Student: The target is D,D-heptose 1,7-bisphosphate phosphatase from Cyanophyceae: MIKVAFLDRDGVINIDHHYVFRCEQFEFNDGIFATCRLLQDLGYKLIVITNQSGIARGYYSEQDFLSLTVWMYEQFNNQDITILDVFYCPHHPQSTISNYRQNCRCRKPLPGMIEQACQKYPIDLQSSILIGDRISDMQAAKAAGIGKFYLLSPEIFIPKELQVSARLDNLEALKFFI

The starting design is a 77-residue minibinder: MTRNELLRKLQREFAREYVKKGKPLPPDEELKKLFEEYLKERGVSDEELKRLGPFGIRLMYMLLREMIKEEMKKEKQ

A model of the two together, with the target as the first chain:
């Protein structure tokens, strides 16, 4: 069994500039490399889970997403950080592109991307964590049974029933909770 | 030039050279063998490639297949 730190991409790994699909648009959040290194040193494997509705909207292709993902992976790898896998949801129920128009299980707040990771890797979800910047990330974590989940957003109201493990003002704060 | 920048350059060169031979897109296993030999000839060992990790290697081959497909489209025009 392995323990995983599930990471949202937009808003956690990179600044959410909306529909980021080129490396020129990709700005790493402050502290992400140090945070990922800390997580690895504590024995977490790193998995990225990301909603990519820009694909469903036709703003960019799955090929564009793949190319950006390869580039992102290399930036982490060049710093001795290894991302175990990346899962993404290209769907939206209102897409005009038939291949992407659906009510899928993978689009957060549904837990399908986390479930896909569990089908592929022997993950102990109770020992695992999730870091996201949206309530939908917290909802996906809770629905999947992730042991602790952290909201990287100082401004969002948090419904009490979600039982978010902690609110983080910035990535550097994570070290005080893990 | 970083190792990953060099790798990207070698992928593009391989794709162009492969398509000039007129062969169809190879099965995954054959592509891996051919590209590993190509890298070895150019001083990139299997051990250096393993530093990408299993997912990184998978991403590299997925991108390589797309590069070959793009080159095939250019040759048909």
């Amino acid at each position: 069994m392995i323990k995983v730190a599930f990471l949202d991409r937009d808003g956690v790994i990179n600044i959410d500039h909306h529909y980021v699909f080129r490396c020129e648009q990709f700005e790493f959040n402050d502290g992400i490399f140090a945070t990922c290194r800390l997580l690895q040193d504590l024995g977490y494997k790193l998995i990225v889970i990301t909603n990519q509705s820009g694909i469903a909207r036709g703003y960019y292709s799955e090929q564009d997403f793949l190319s950006l993902t390869v580039w992102m992976y290399e930036q982490f790898n060049n710093q001795d950080i290894t991302i175990l896998d990346v899962f993404y949801c290209p769907h939206h129920p209102q897409s005009t592109i038939s291949n992407y128009r659906q009510n899928c299980r993978c689009r957060k707040p549904l837990p399908g991307m986390i479930e896909q990771a569990c089908q592929k890797y022997p993950i102990d979800l109770q020992s695992s964590i999730l870091i996201g910047d949206r309530i939908s990330d917290m909802q996906a974590a809770k629905a999947a049974g992730i042991g602790k989940f952290y909201l990287l957003s100082p401004e969002i109201f948090i419904p009490k029933e979600l039982q978010v493990s902690a609110r983080l003002d910035n990535l550097e704060a994570l070290k005080f909770f893990i | 030039m970083t190792r990953n920048e060099l790798l990207r350059k070698l992928q593009r060169e391989f794709a162009r050279e492969y398509v000039k031979k007129g062969k169809p897109l190879p099965p995954d296993e054959e592509l891996k063998k051919l590209f590993e030999e190509y890298l070895k000839e150019r001083g990139v060992s299997d051990e250096e490639l393993k530093r990408l990790g299993p997912f990184g290697i998978r991403l590299m081959y997925m991108l390589l297949r797309e590069m070959i497909k793009e080159e095939m489209k250019k040759e048909k025009q």

How does it sit?

Tutor: All structures and outcomes here are computed, not measured. Binder helix 4 supplies most of the interface: F55 lies against target Y73 and L84 to V86, while L59, M62 and L63 cover a target helix bearing L66, V70 and Y73. Around this largely hydrophobic patch, binder R8 and R58 form salt bridges with target E74 and D85, respectively. This design is our first baseline, and every substitution is in the binder.

Student: L59 touches target V70 and Y73, and M62 touches target L66. What is predicted for binding with L59→Y and M62→L?

Tutor: Decline, and a large one. No reliable pose emerges. Tyrosine may be too bulky against the target helix, but the substitutions cannot be separated.

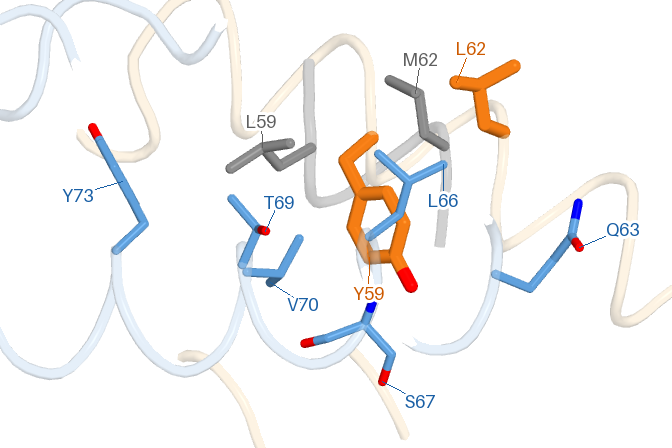
L59→Y and M62→L near target L66, V70 and Y73, with old side chains gray, new ones orange and target residues blue. Throughout, dashed lines are the polar contacts of just the one model drawn; a bond that most other predictions lack is treated as absent in the text.

Student: Loop residue T2 grazes target N78, and F55 rests on target Y73 and L84 to V86. Which way does binding move with T2→A and F55→R?

Tutor: Sharply downward, in the prediction. The binder's placement becomes uncertain, plausibly because arginine puts a charge on a surface that favors hydrophobic packing.

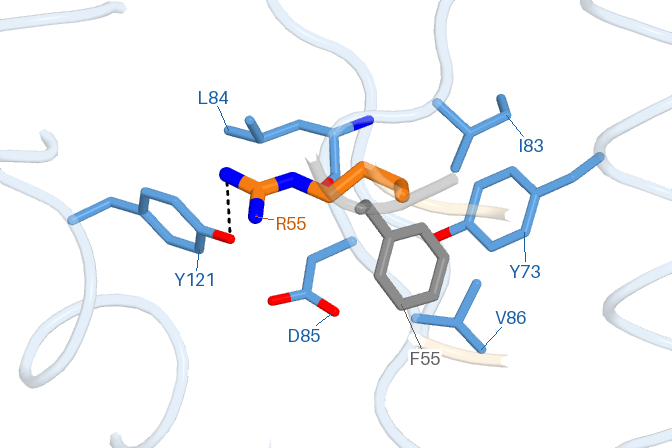
F55→R near target Y73, L84, D85 and V86.

Student: L52, in helix 3, has a backbone hydrogen bond to target Y73. Does L52→I with F55→R enhance predicted affinity?

Tutor: No, it is greatly diminished, with no dependable pose. The recurrence of F55→R casts suspicion on arginine without isolating it.

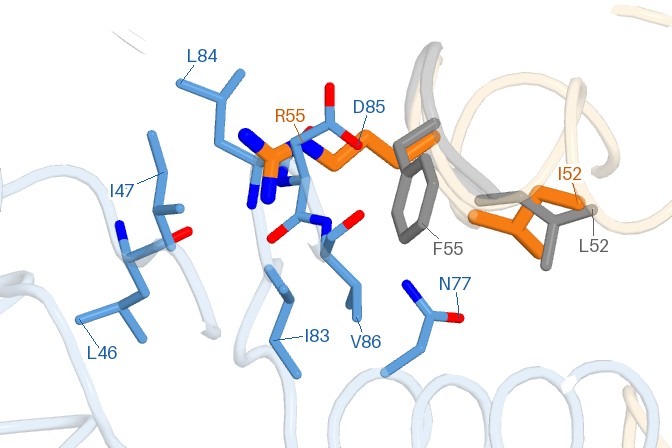
F55→R and L52→I, overlaid on the baseline pose, near target N77, L84 and D85.

Student: What is predicted for complex formation with T2→S, L49→I and K69→E? T2 brushes target N78, while L49 in helix 3 and K69 in helix 4 have no lasting contact.

Tutor: It is strongly disfavored. The binder has no clear placement, and the old contacts do not explain why.

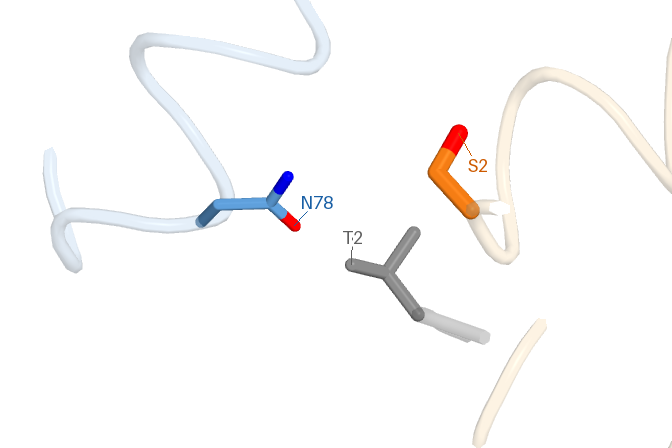
T2→S near target N78.

Student: R51, in helix 3, has a backbone hydrogen bond to target N77, and F55 and L59 both touch target Y73. Briefly, what should R51→M, F55→R and L59→M do?

Tutor: They are expected to diminish binding. The pose is unresolved, and charge at position 55 is again a possible cause.

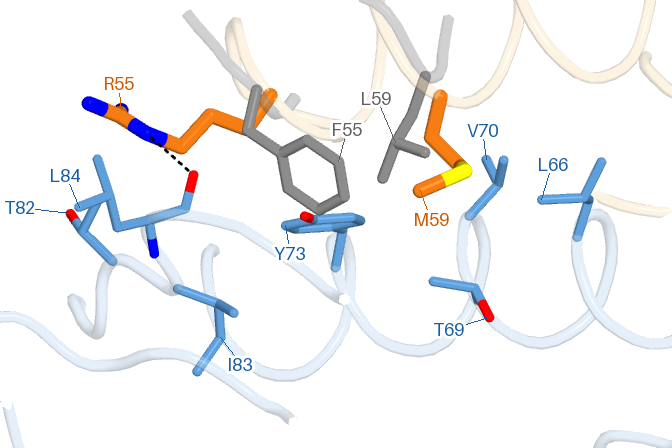
F55→R and L59→M near target V70, Y73 and L84.

Student: N4, in helix 1, touches target E74 and hydrogen-bonds to target N78, while L59 and L63 share target V70. Do N4→Y, L59→I and L63→I leave binding unchanged?

Tutor: No, predicted binding drops steeply, and no new contacts can be trusted. Isoleucine branches close to the backbone and may fit this helix less well than leucine, though the tyrosine could also interfere.

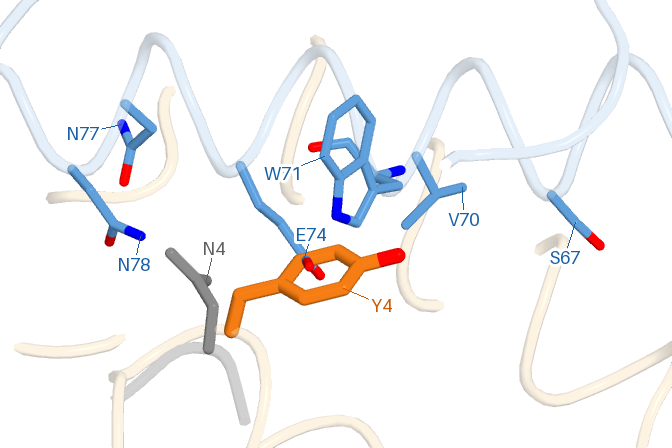
N4→Y, overlaid on the baseline pose, near target E74, N77 and N78.

Student: G56, in helix 4, just reaches target Y73, which L59 also contacts. What word describes G56→Y with L59→N?

Tutor: Decline, predicted to be severe. No definite pose forms. A ring replacing glycine may crowd target Y73, while asparagine offers little hydrophobic surface.

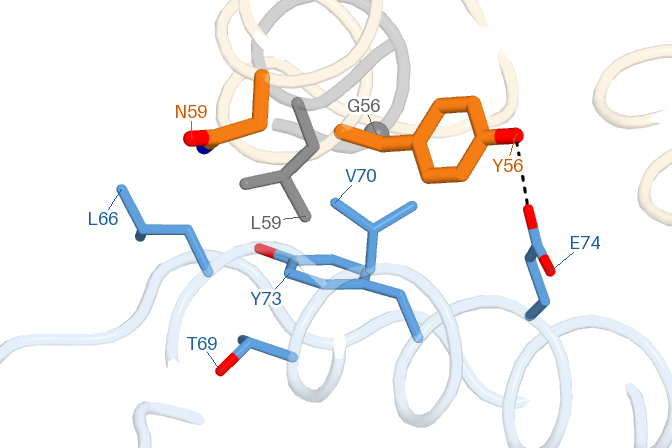
G56→Y and L59→N near target V70 and Y73.

Student: R8, in helix 1, pairs with target E74, and L52 and G56 border target Y73. In which direction do R8→N, L52→S and G56→Q take binding?

Tutor: Downward: modelled binding deteriorates, and the docking is uncertain. Neutral asparagine cannot keep the salt bridge, which may be part of the cost.

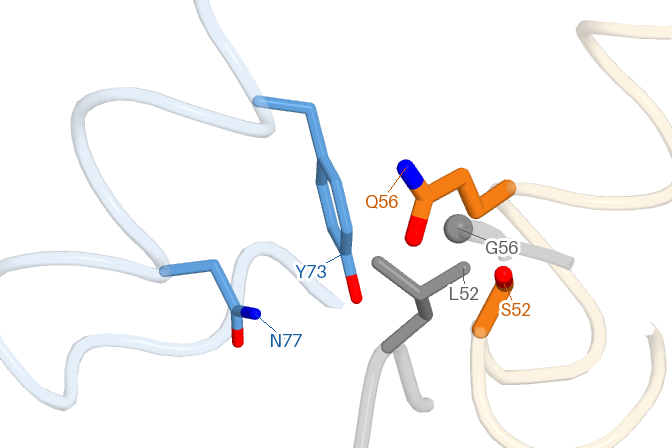
G56→Q and L52→S near target Y73 and N77.

Student: G56 skims target Y73, and L63 leans on target V70. Do G56→V and L63→H raise affinity over the baseline?

Tutor: No, predicted affinity is much lower. Without a credible pose, I can only infer that valine crowds the interface or that the more polar histidine suits target V70 poorly.

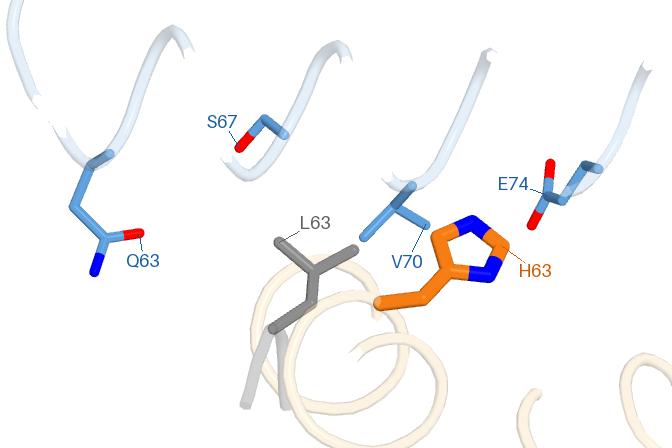
L63→H near target Q63, S67 and V70.

Student: L52 and F55 meet target Y73, and L63 meets target V70. How does complex formation fare with L52→R, F55→K and L63→N?

Tutor: It is predicted to be heavily disfavored, with no settled arrangement. Trading these hydrophobic side chains for charged or polar ones probably undermines the packing.

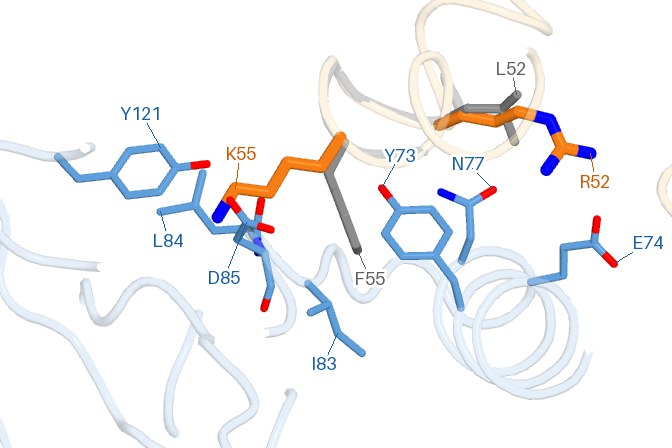
F55→K and L52→R, overlaid on the baseline pose, near target Y73, N77 and D85.

Student: R8 pairs with target E74, L59 covers target V70 and Y73, and E66 in helix 4 touches target Q63. In short, what is expected from R8→W, L59→T and E66→Q?

Tutor: Much weaker binding is expected. The binder cannot be placed reliably, perhaps because tryptophan forfeits the salt bridge and threonine lacks leucine's reach.

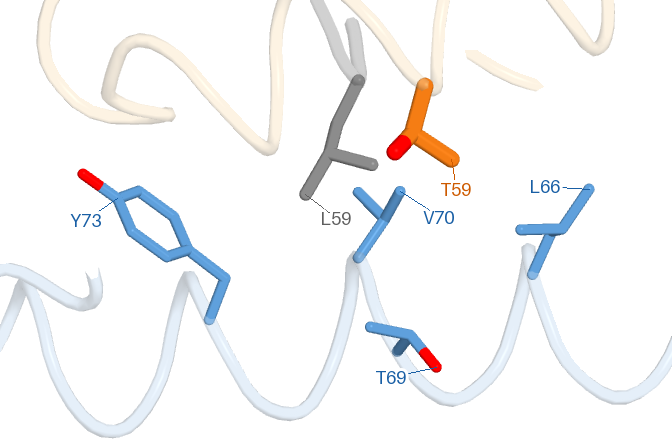
L59→T near target T69, V70 and Y73.

Student: R12 in helix 1, E36 in helix 2 and loop residue S45 make no consistent target contact. Is binding unchanged by R12→K, E36→R and S45→T?

Tutor: No, predicted binding rises greatly, and this variant becomes the baseline. The new residues also stay off the target. Elsewhere, binder N4 switches its hydrogen bond from target N78 to E74, binder L59 gains target T69, and binder L63 gains target L66. An indirect effect through helix packing or overall charge is possible, but no single substitution can take the credit.

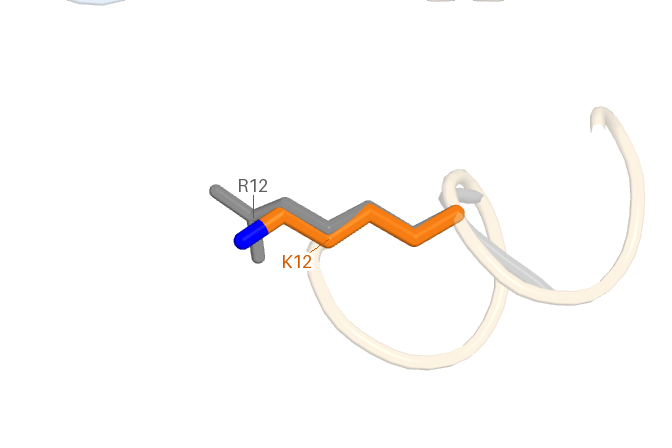
R12→K, with the old binder overlaid on the new pose and no target residue near enough to draw.

Student: R51 now only brushes target N77, and R58 pairs with target D85 near the like charge of target K120. Your word for R51→K with R58→W?

Tutor: Decline, by prediction. The pose shifts: binder K51 makes backbone hydrogen bonds to target N77 and T82, W58 finds no stable partner, and the contacts just gained disappear. The salt bridge may help hold the binder in register.

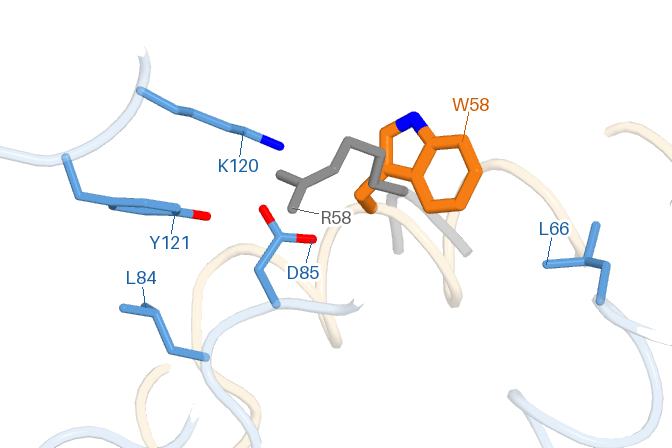
R58→W near target D85, K120 and Y121.

Student: R36 is off the interface, G56 grazes target Y73, and L63 lies on target L66, S67 and V70. Where does binding go with R36→E, G56→A and L63→V?

Tutor: Far downward, the prediction says, leaving no trustworthy pose. Valine may be too short or alanine too large, and reverting position 36 may also matter.

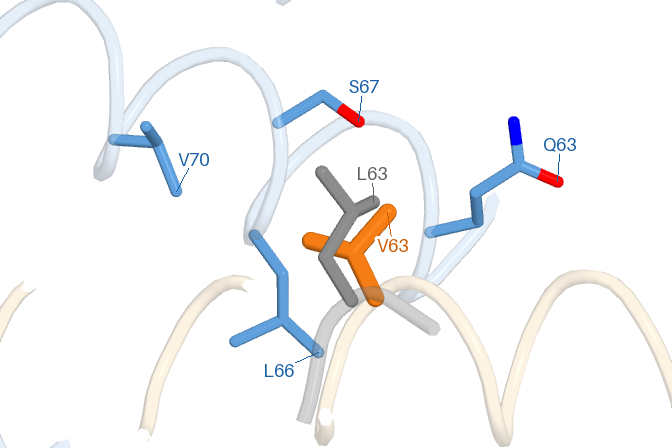
L63→V near target L66, S67 and V70.

Student: F55 contacts target Y73 and I83 to V86, M62 contacts target L66, and E70 in helix 4 contacts target Q63. Do F55→L, M62→E and E70→K enhance affinity?

Tutor: No, computed affinity is diminished. Binder L55 keeps its partners except target V86, binder E62 still meets target L66, and binder K70 hardly reaches target Q63. A carboxylate against leucine is a plausible liability.

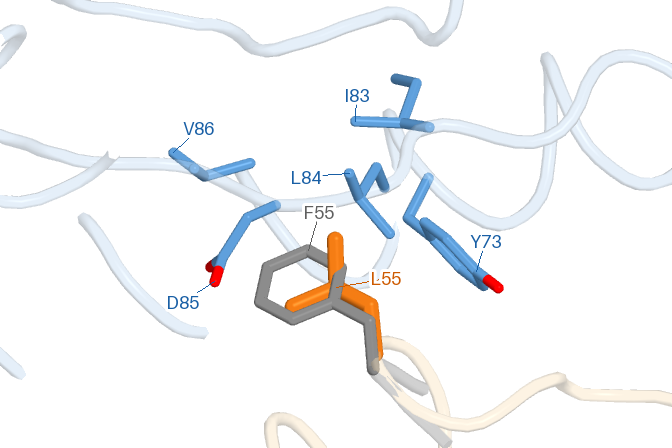
F55→L near target Y73 and I83 to V86.

Student: L52 has its backbone bond to target Y73, L59 covers target T69, V70 and Y73, and M62 touches target L66. What is predicted for the complex with L52→F, L59→D and M62→I?

Tutor: Its formation is strongly disfavored. In a shifted pose, binder F52 lies on target V70 and E74, binder D59 touches and hydrogen-bonds to target Y73, and binder I62 loses steady contact. Binder R3 replaces R8 in pairing with target E74. Burying aspartate probably costs more than its hydrogen bond repays.

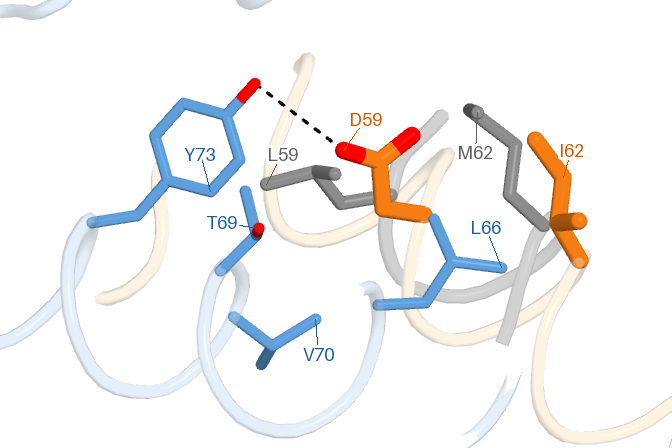
L59→D and M62→I near target L66, V70 and Y73.

Student: L52 and F55 adjoin target Y73, while binder E66 touches target Q63, L66 and the like-charged E62. What is the short answer for L52→F, F55→M and E66→V?

Tutor: They are expected to diminish binding greatly. Binder F52 keeps the backbone bond and reaches target E74, binder M55 lacks the contacts with target I83 and L84, and binder V66 keeps that position's partners. Binder R8 loses its salt bridge, and binder E70 loses target Q63. These losses probably outweigh any relief of repulsion. Both L52→F variants lose the R8 bridge, hinting that the ring intrudes there.

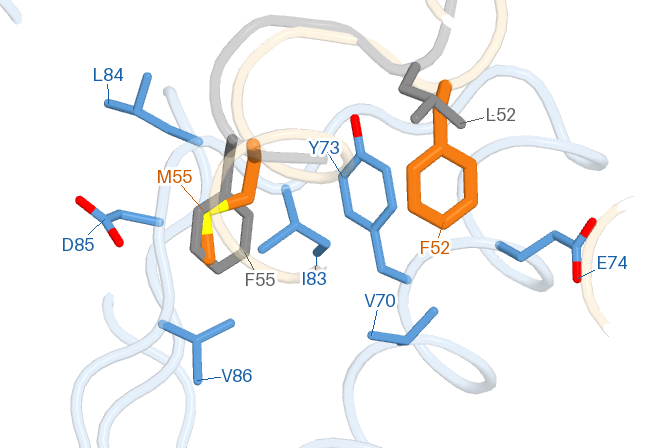
F55→M and L52→F near target Y73, E74 and I83 to V86.

Student: F55 sits on target Y73 and I83 to V86, while E75 in helix 4 has no persistent contact. Do F55→L and E75→R leave binding as it is?

Tutor: No, predicted binding goes up, making this the baseline. Binder L55 holds target Y73, I83, L84 and D85, and binder R75 stays off the interface, so the contacts do not explain the gain. Leucine may fit better, or the charge change may help. F55→L also appears in a variant that declines, which suggests M62→E or E70→K does the harm there.

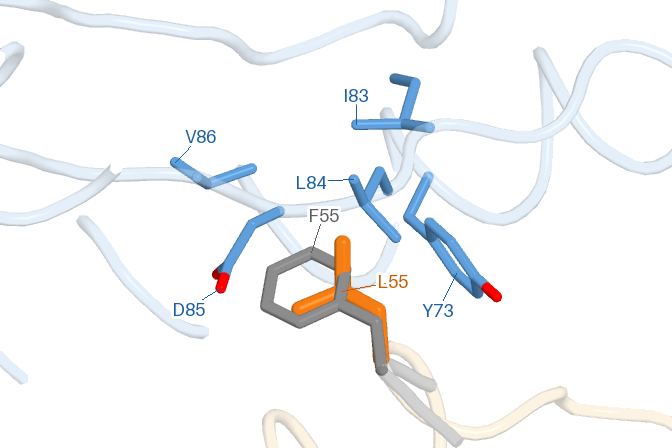
F55→L beside target Y73, I83, L84 and D85.

Student: Which design is best overall?

Tutor: This one, carrying R12→K, E36→R, S45→T, F55→L and E75→R. Its modelled interface is confident, and it is predicted to bind far better than the start: MTRNELLRKLQKEFAREYVKKGKPLPPDEELKKLFREYLKERGVTDEELKRLGPLGIRLMYMLLREMIKEEMKKRKQ

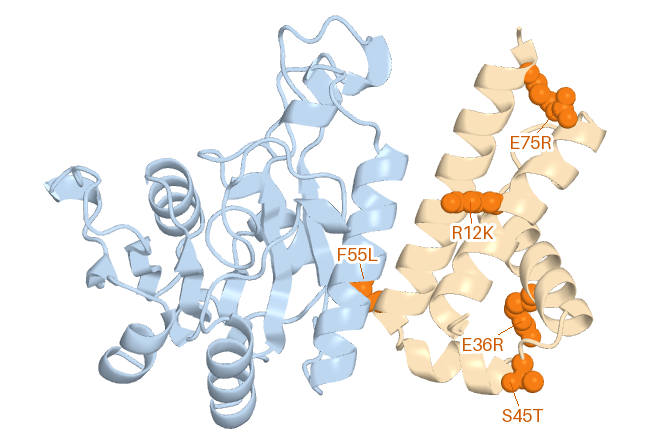
The final complex, with the target pale blue, the binder pale orange and side chains that differ from the start as orange spheres.

Student: What does this target want from a binder?

Tutor: The predictions favor a hydrophobic face on binder helix 4: leucine or phenylalanine at 55 against target Y73 and I83 to D85, leucine at 59 against target T69, V70 and Y73, and methionine at 62 and leucine at 63 around target L66. They favor keeping glycine at 56 and leucine at 52, whose backbones hydrogen-bond to target Y73. At the rim, they favor binder N4 and R8 facing target E74, and binder R58 facing target D85.

Because the substitutions come in groups, each preference is an inference, and positions off the interface can matter in either direction. Still, the predictions argue against positive charge at 55, added bulk at 56, polar or beta-branched residues at 59, 62 and 63, and giving up either salt bridge.